# Substitutions in a nanobody against Shewanella TonB

The target is the energy transducer TonB from Shewanella, possibly a single domain of it.

Target sequence: MSREGWVNVEETVNEQGFVSHVEVLGSKGGKQFETETVKAVSKWRYAPKFVDGKPVSAKTWSKISFTL

Starting nanobody (VHH), numbered sequentially rather than by an antibody scheme: QVQLQESGGGLVQAGGSLRLSCAASGSIDDILVMGWYRQAPGKEREFVAGIYLSGRTYYADSVKGRFTISRDNAKNTVYLQMNSLKPEDTAVYYCAVSTDGSLGTPYQGVPSTIYWGQGTQVTVSS

The two are predicted to dock like this:
């Protein structure tokens, strides 16, 4: 049998492209999925967002699905 | 596959209050966000308020401070408490839910599938 679930998060990406904050907006399948998602997403790297040639903090959103 | 049942609309005098309800049924396990839109005669449908599964809320500027959105996750029901109603709040109010995105202003990179209710009339007289 498969164990399924999902986690939707809002991420704050700082001026260096690192994830500085993760907020869970919703989830299904248990608290362990939230914990694993926050842990994994906190390690992600992004290209920084630029405004007028300067890097800025920005928000982005991700849905992480858990399937077998 | 999501069915939405709205209630609570009606006629009310300016300054009055109404509470709208919307219960979701069917394929509800993946609902992330529930909320409300409204459409006045001759105008485009506009976002009013949304609430994420986490309980985080957000509102259109025109209703901030007057309207309060809430949800009961066990019942998959969203509520809109509308206080200090004005004639310009007169509209058909639509319940909306999304399973994979957000309501209101689109967020970059977040796809959205929106399910709509049939609408409930709110009329505010002077």
């Amino acid at each position: 049998m498969s164990r399924e679930g999902w986690v939707n998060v809002e991420e704050t990406v700082n001026e260096q492209g690192f994830v500085s904050h993760v907020e869970v907006l919703g989830s299904k399948g248990g608290k362990q999925f939230e914990t694993e998602t926050v842990k994994a997403v906190s390690k992600w790297r992004y290209a920084p967002k630029f405004v007028d040639g300067k890097p800025v903090s920005a928000k982005t959103w991700s849905k992480i699905s858990f399937t077998l | 596959q999501v069915q939405l049942q709205e209630s609570g609309g009606g006629l009310v005098q300016a300054g009055g209050s109404l509470r709208l309800s919307c219960a979701a049924s069917g394929s509800i396990d993946d609902i992330l966000v529930m909320g409300w839109y409204r459409q006045a005669p001759g105008k485009e449908r506009e976002f009013v308020a949304g609430i994420y599964l986490s309980g985080r809320t957000y509102y259109a500027d025109s209703v901030k401070g007057r309207f309060t959105i809430s949800r009961d996750n066990a019942k998959n029901t969203v509520y809109l408490q509308m206080n200090s109603l004005k004639p310009e709040d007169t509209a058909v109010y639509y319940c909306a839910v999304s399973t994979d995105g957000s309501l209101g202003t689109p967020y970059q990179g977040v796809p959205s599938t929106i399910y709509w209710g049939q609408g409930t009339q709110v009329t505010v007289s002077s």

All structures and binding outcomes here are computed predictions, and none comes from an experiment.

## Arg56Tyr

The Arg56Tyr variant's predicted binding falls far short of the current lead, which for now is the starting nanobody. Arg56, in CDR2, forms salt bridges with target Glu10 and Glu23 and rests against target Leu25. With tyrosine there, the complex cannot be modelled reliably. A neutral ring cannot pair with these carboxylates as arginine does, so the lost charge is a likely cause. Arg56 stays.

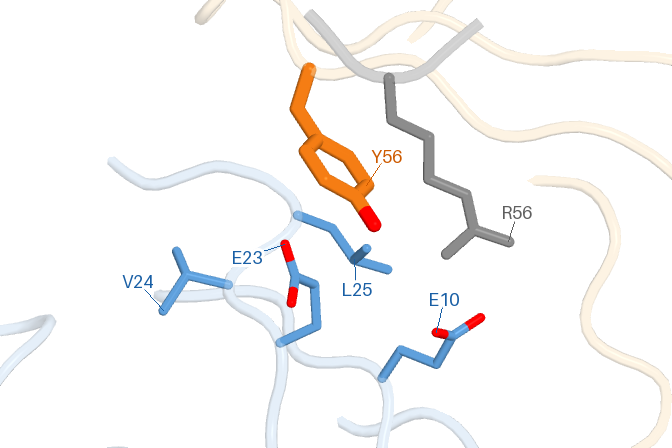
Arg56Tyr beside target Glu10, Glu23, Val24 and Leu25, with the old side chain in gray, the new one in orange and target residues in blue. The close-ups each come from a single predicted structure, whose polar contacts are dashed; the text goes by what most predictions agree on, which may be fewer bonds.

## Tyr52Arg

With Tyr52Arg, affinity for the target is expected to drop sharply. In the current lead, Tyr52 of CDR2 lies against target Leu25, while the variant has no dependable placement. A flexible, charged side chain is probably a poor replacement for a broad ring on this hydrophobic spot. Tyr52 is kept.

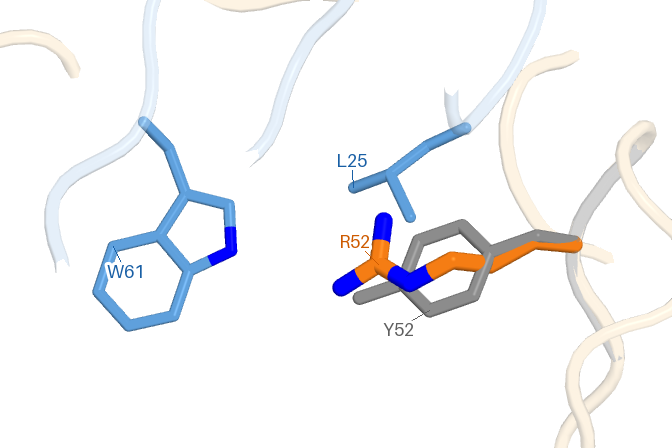
Tyr52Arg laid onto the earlier design's pose, with target Leu25 and Trp61.

## Leu53Asp

The Leu53Asp variant is set against the current lead, and its modelled binding is far inferior. Leu53, in CDR2, covers target Gly26, where the absence of a side chain leaves the strand's backbone accessible. No trustworthy complex emerges with aspartate. It offers less nonpolar surface, and its charge may be costly to shield from water. The substitution is dropped.

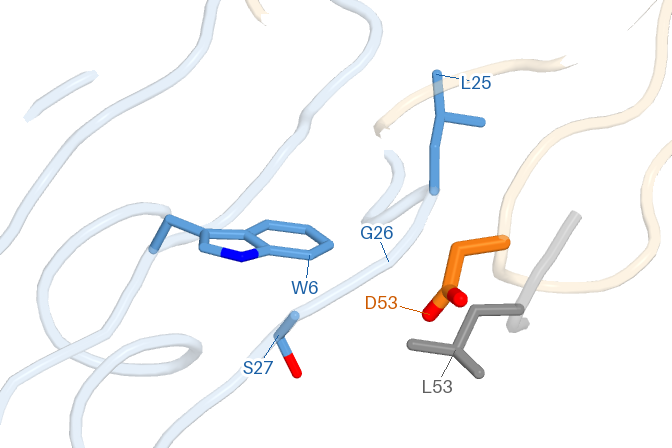
Leu53Asp near target Trp6, Leu25, Gly26 and Ser27.

## Ile31Thr and Tyr52Arg

The variant carrying Ile31Thr and Tyr52Arg greatly underperforms the current lead in predicted binding. Ile31, in CDR1, only grazes target Trp6, and Tyr52 sits on target Leu25. Neither replacement can be located with confidence. Tyr52Arg alone already produces a large loss, so threonine evidently fails to rescue it, but its own effect is unknown. Neither substitution is kept.

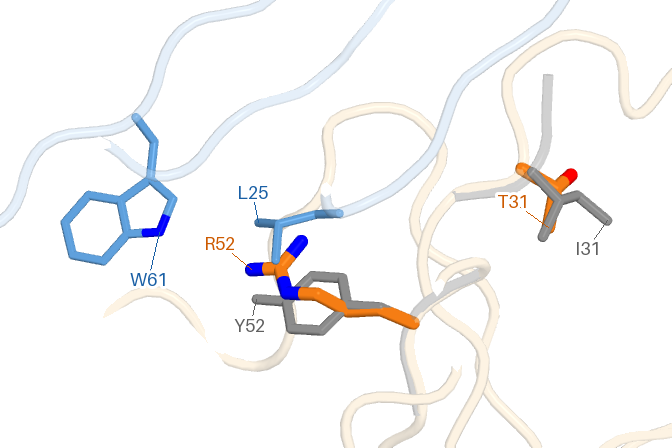
Ile31Thr and Tyr52Arg laid onto the earlier design's pose, with target Leu25 and Trp61.

## Asp29Phe

With Asp29Phe, predicted affinity decreases steeply. Asp29, in CDR1, makes only glancing contact with target Trp6 and Lys28, and the variant's binding geometry is uncertain. Such light contact does not explain so large a loss. Aspartate might support the loop's shape or favor the nearby lysine's charge. It remains in place.

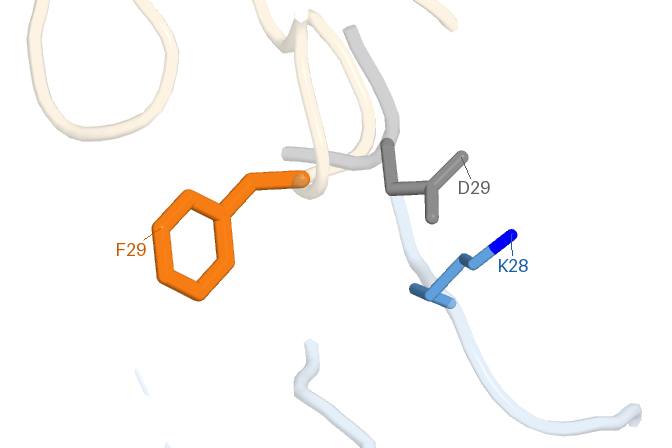
Asp29Phe laid onto the earlier design's pose, with target Lys28.

## Leu53Ser and Tyr107Leu

When the variant with Leu53Ser and Tyr107Leu is compared with the current lead, its computed binding is inferior. Leu53 normally covers target Gly26, and Tyr107 of CDR3 leans on target Trp61. The variant yields no reliable arrangement. Both substitutions shrink a packing side chain, and the second removes an aromatic partner for the tryptophan, but their effects cannot be separated. Both are discarded.

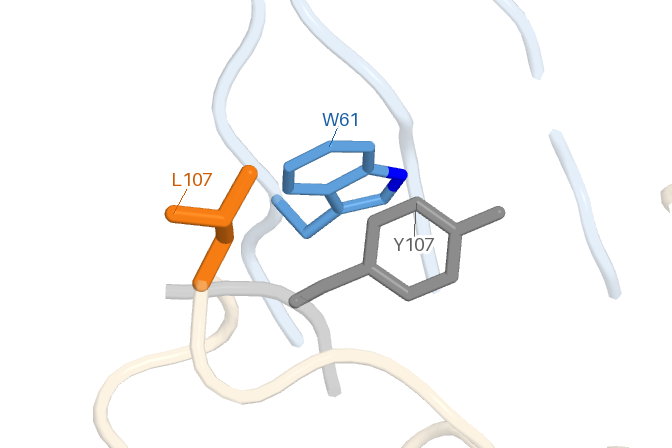
Tyr107Leu beside target Trp61.

## Ser54Gly

The Ser54Gly variant's predicted binding trails the current lead by a wide margin. Ser54, in CDR2, nestles against target Leu25 and hydrogen bonds to that residue's backbone through both its own backbone and its hydroxyl. The glycine variant cannot be placed with any certainty. Glycine lacks the hydroxyl, and its flexibility may also loosen the backbone pairing. Ser54 stays.

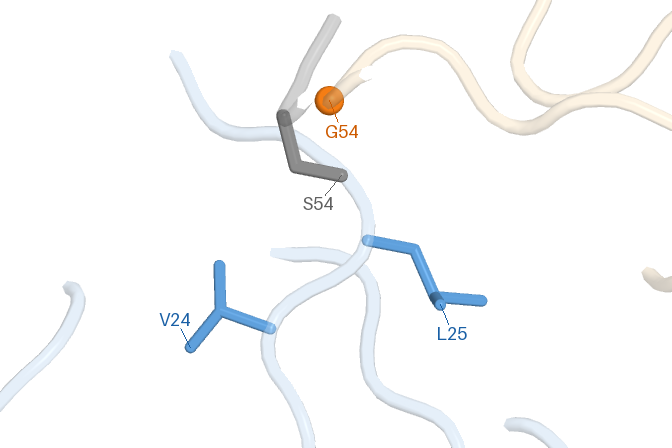
Ser54Gly next to target Val24 and Leu25.

## Leu53Val

With Leu53Val, affinity is predicted to fall a long way. Leucine's packing over target Gly26 gives way to a poorly defined complex. Valine is also hydrophobic, so that property alone seems insufficient at binder position 53. Shorter and branched nearer the backbone, valine may fail to reach the target strand or may distort CDR2. Leucine is retained.

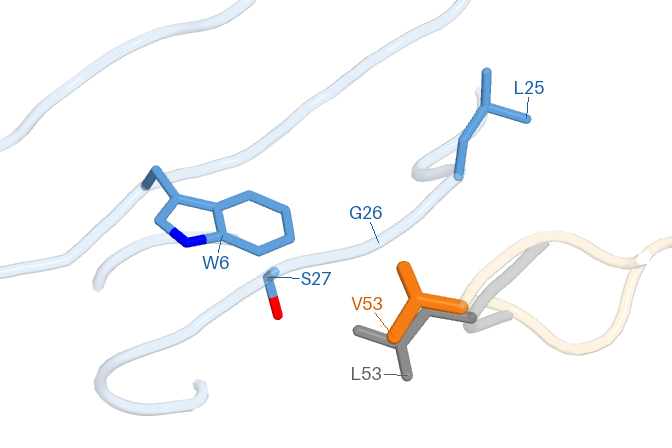
Leu53Val laid onto the earlier design's pose, with target Trp6, Leu25, Gly26 and Ser27.

## Leu32Gln

Set against the current lead, the Leu32Gln variant proves far inferior in modelled binding. Leu32, in CDR1, fits among target Trp6, Asn8 and Leu25, whereas glutamine gives no credible binding geometry. Its polar amide would probably give up contact with water without finding good partners in this largely nonpolar patch. The lead is unchanged.

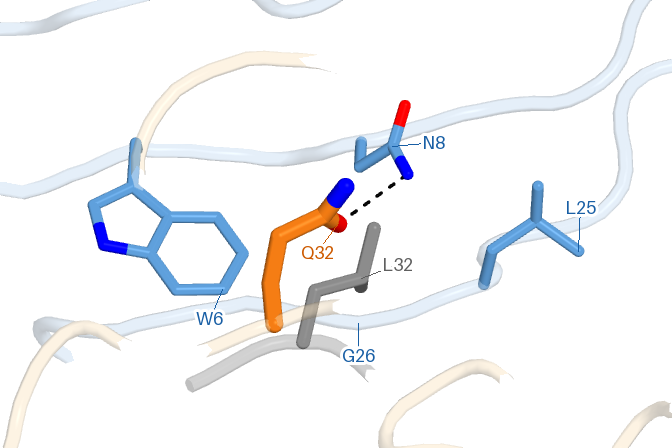
Leu32Gln among target Trp6, Asn8, Leu25 and Gly26.

## Gly101Pro

The Gly101Pro variant's predicted binding far outperforms the current lead. Gly101, in CDR3, has no persistent contact with the target, but proline settles against target Trp61. A proline ring packs well on an aromatic surface, and it also restricts a backbone that glycine leaves mobile. Both the new contact and a stiffer loop may contribute. This variant becomes the current lead.

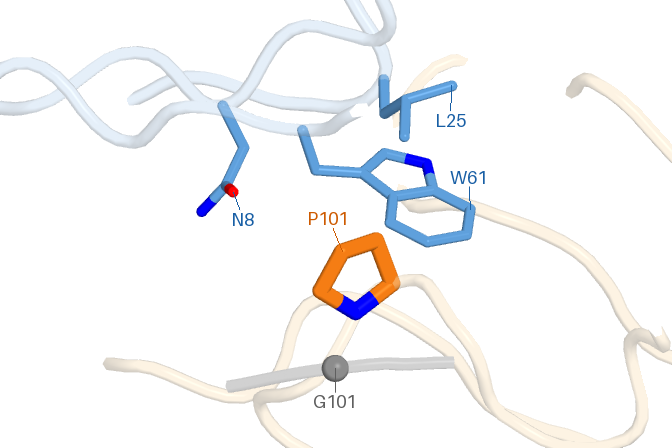
Gly101Pro, with the old binder laid onto the new pose, near target Asn8, Leu25 and Trp61.

## Leu32Gln in the Pro101 background

When Leu32Gln is made in the new lead, expected affinity again decreases sharply. Leu32 now touches target Gly26 as well as Trp6, Asn8 and Leu25, and glutamine once more leaves the complex unresolved. The gain in CDR3 apparently cannot make up for a polar residue at this CDR1 position. Leu32 stays.

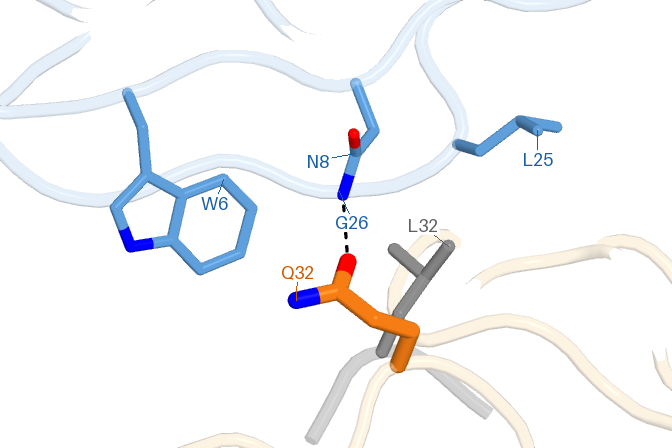
Leu32Gln in the Pro101 design, with target Trp6, Asn8, Leu25 and Gly26.

## Asp30Met and Arg56Ala

The variant combining Asp30Met and Arg56Ala is weighed against the current lead, and its predicted binding is much poorer. Asp30, in CDR1, hydrogen bonds to target Trp6, while Arg56 pairs with target Glu10 and Glu23 and packs against the latter. The variant has no dependable pose. Methionine is a weak hydrogen bond partner and alanine cannot form salt bridges, so either could be responsible. Neither is carried forward.

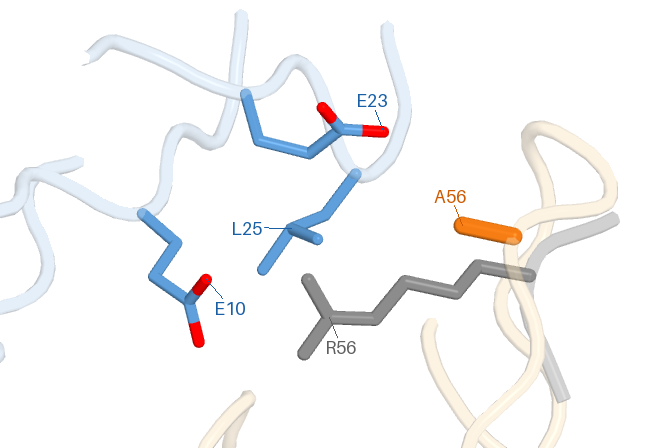
Arg56Ala near target Glu10, Glu23 and Leu25.

## Ser54Ile

The Ser54Ile variant heavily underperforms the current lead in computed binding. Serine's hydrogen bonds to the backbone of target Leu25 have no clear counterpart, since the variant cannot be positioned reliably. Isoleucine removes the hydroxyl and may crowd the paired backbones. Together with the glycine result, this suggests a need for a small side chain that can hydrogen bond. Serine is kept.

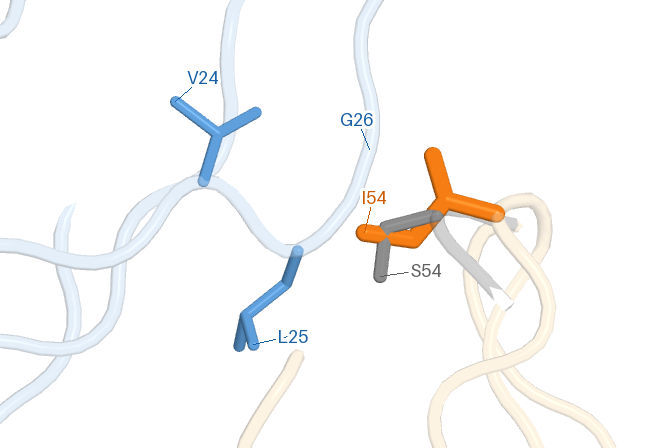
Ser54Ile beside target Val24, Leu25 and Gly26.

## Val110Ala

With Val110Ala, affinity for the target is predicted to increase. Neither valine nor alanine at this CDR3 position makes lasting contact with the target. Elsewhere in the loop, however, binder Thr105 and Pro106 now lie against target Trp61. The effect seems indirect, with the smaller side chain perhaps letting CDR3 settle differently around the tryptophan. Ala110 joins Pro101 in the current lead.

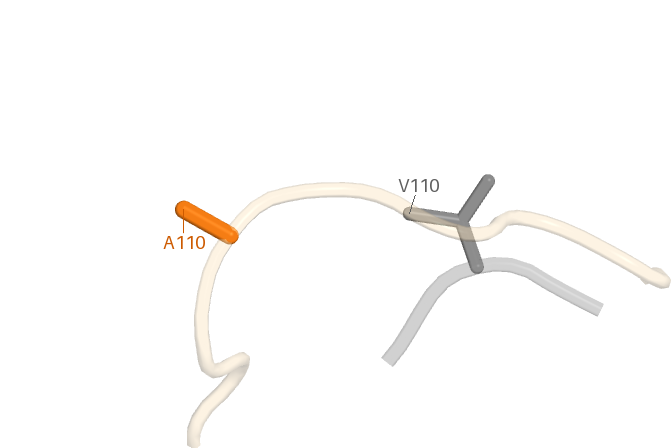
Val110Ala, with the old binder laid onto the new pose and no target residue close enough to draw.

## Pro106Met

The Pro106Met variant is set against the current lead, and its modelled binding is far inferior. Pro106, in CDR3, rests on target Trp61, which methionine merely brushes. Binder Thr105 also loses its contact with that tryptophan, and binder Leu32 comes away from target Gly26. These wider changes suggest that proline holds a loop shape that flexible methionine cannot maintain. Pro106 stays.

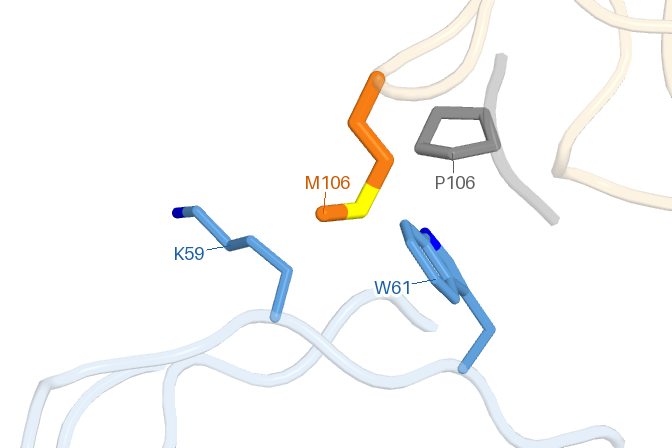
Pro106Met, with the old binder laid onto the new pose, near target Lys59 and Trp61.

## Asp100Glu and Ser112Gly

The variant with Asp100Glu and Ser112Gly, both in CDR3, outperforms the current lead in predicted binding. Asp100 has no consistent target contact, whereas the longer glutamate packs against target Trp61. Position 112 stays out of regular contact as either residue.

Other parts of the interface shift too. Binder Ser54 gains a hydrogen bond to the backbone of target Val24, Pro101 reaches target Leu25, and Tyr107 hydrogen bonds to target Glu10. Binder Thr105 and Pro106, meanwhile, leave target Trp61. Glutamate's extra methylene may supply reach and glycine may let the loop adjust, but neither is tested alone. Both pass into the current lead.

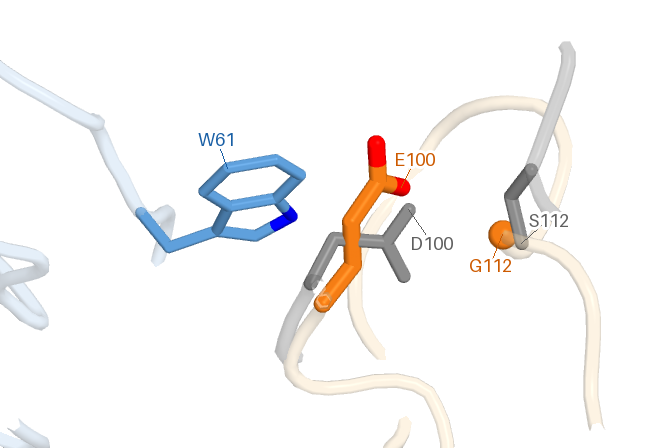
Asp100Glu and Ser112Gly, with target Trp61.

## Leu53Phe

With Leu53Phe, affinity is expected to decrease. Like leucine in the current lead, phenylalanine pairs its backbone with target Leu25 and covers target Gly26. It also reaches target Lys28, to which binder Asp29 gains a backbone hydrogen bond. Binder Ser54, however, loses its bond to the backbone of target Val24. The larger ring may nudge CDR2 out of its closest fit, at a cost the added contacts do not repay. Leu53 is retained.

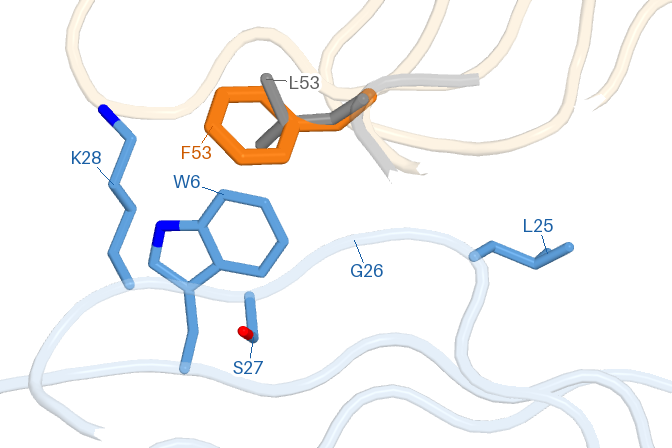
Leu53Phe with target Trp6, Leu25, Gly26, Ser27 and Lys28.

## Tyr52Met

Compared with the current lead, the Tyr52Met variant is far inferior in predicted binding. Methionine still touches target Leu25, as tyrosine does. Yet binder Leu53 loses its backbone pairing with that residue, and Ser54 no longer bonds to the backbone of target Val24. With arginine also faring poorly here, the rigid ring probably helps hold CDR2 in line with the target strand. Tyr52 stays.

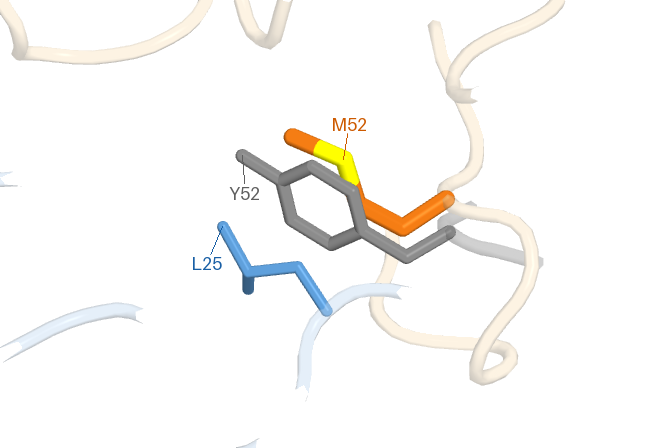
Tyr52Met against target Leu25.

## Asp30Gln

The Asp30Gln variant's predicted binding roughly parallels the current lead. Asp30 packs against target Trp6, hydrogen bonds to it and forms a salt bridge with target Lys28. Glutamine preserves the Trp6 contacts and trades the salt bridge for a hydrogen bond to target Lys63, while binder Ser54 loses its bond to target Val24. The changes may offset one another, which suggests that neither the negative charge nor the Val24 bond is essential by itself. With no clear gain, the lead keeps Asp30.

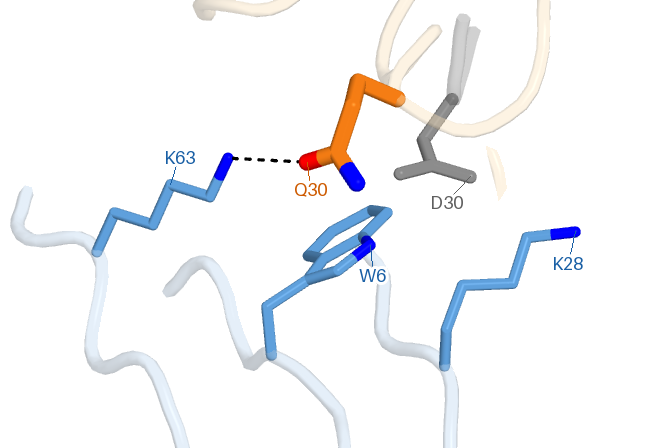
Asp30Gln with target Trp6, Lys28 and Lys63.

## The final design

The best design overall carries Asp100Glu, Gly101Pro, Val110Ala and Ser112Gly, all in CDR3. Its predicted binding is far better than the starting nanobody's, and its interface is modelled with confidence.

Final sequence: QVQLQESGGGLVQAGGSLRLSCAASGSIDDILVMGWYRQAPGKEREFVAGIYLSGRTYYADSVKGRFTISRDNAKNTVYLQMNSLKPEDTAVYYCAVSTEPSLGTPYQGAPGTIYWGQGTQVTVSS

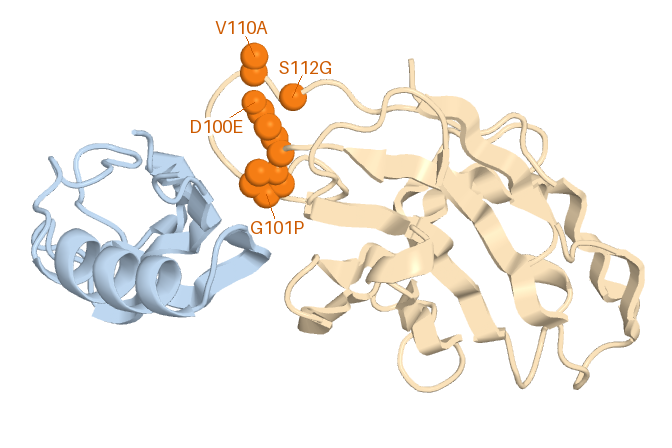
The whole final complex, with the target in pale blue, the binder in pale orange and side chains that differ from the start as orange spheres.

## What this target wants from a binder

The predictions favor a CDR2 that fits closely along the target strand from Glu23 to Gly26, with binder positions 53 and 54 hydrogen bonding to its backbone. The preferred side chains are an aromatic ring at 52, leucine at 53 and a small hydroxyl-bearing residue at 54. At 56 they favor arginine, which pairs with target Glu10 and Glu23 despite lying near the like charge of target Lys59.

In CDR1, the models favor hydrophobic Leu32 in the patch around target Trp6 and Leu25. Binder position 30 appears to suit a hydrogen bond partner for target Trp6, with aspartate and glutamine serving about equally.

The predicted gains come from CDR3, where Glu100, Pro101 and Tyr107 gather around target Trp61 and the tyrosine also bonds to target Glu10. Proline at 101 gives the largest gain. Alanine at 110 and proline at 106 are also favored, probably through loop shape, while Glu100 and Gly112 are supported only as a pair.

The predictions argue against making binder position 32 polar, removing the ring at 52 or the charge at 56, changing the size or shape of Leu53 or Ser54, and putting phenylalanine at 29. They also caution that extra contacts need not help when they disturb the fit of neighboring residues.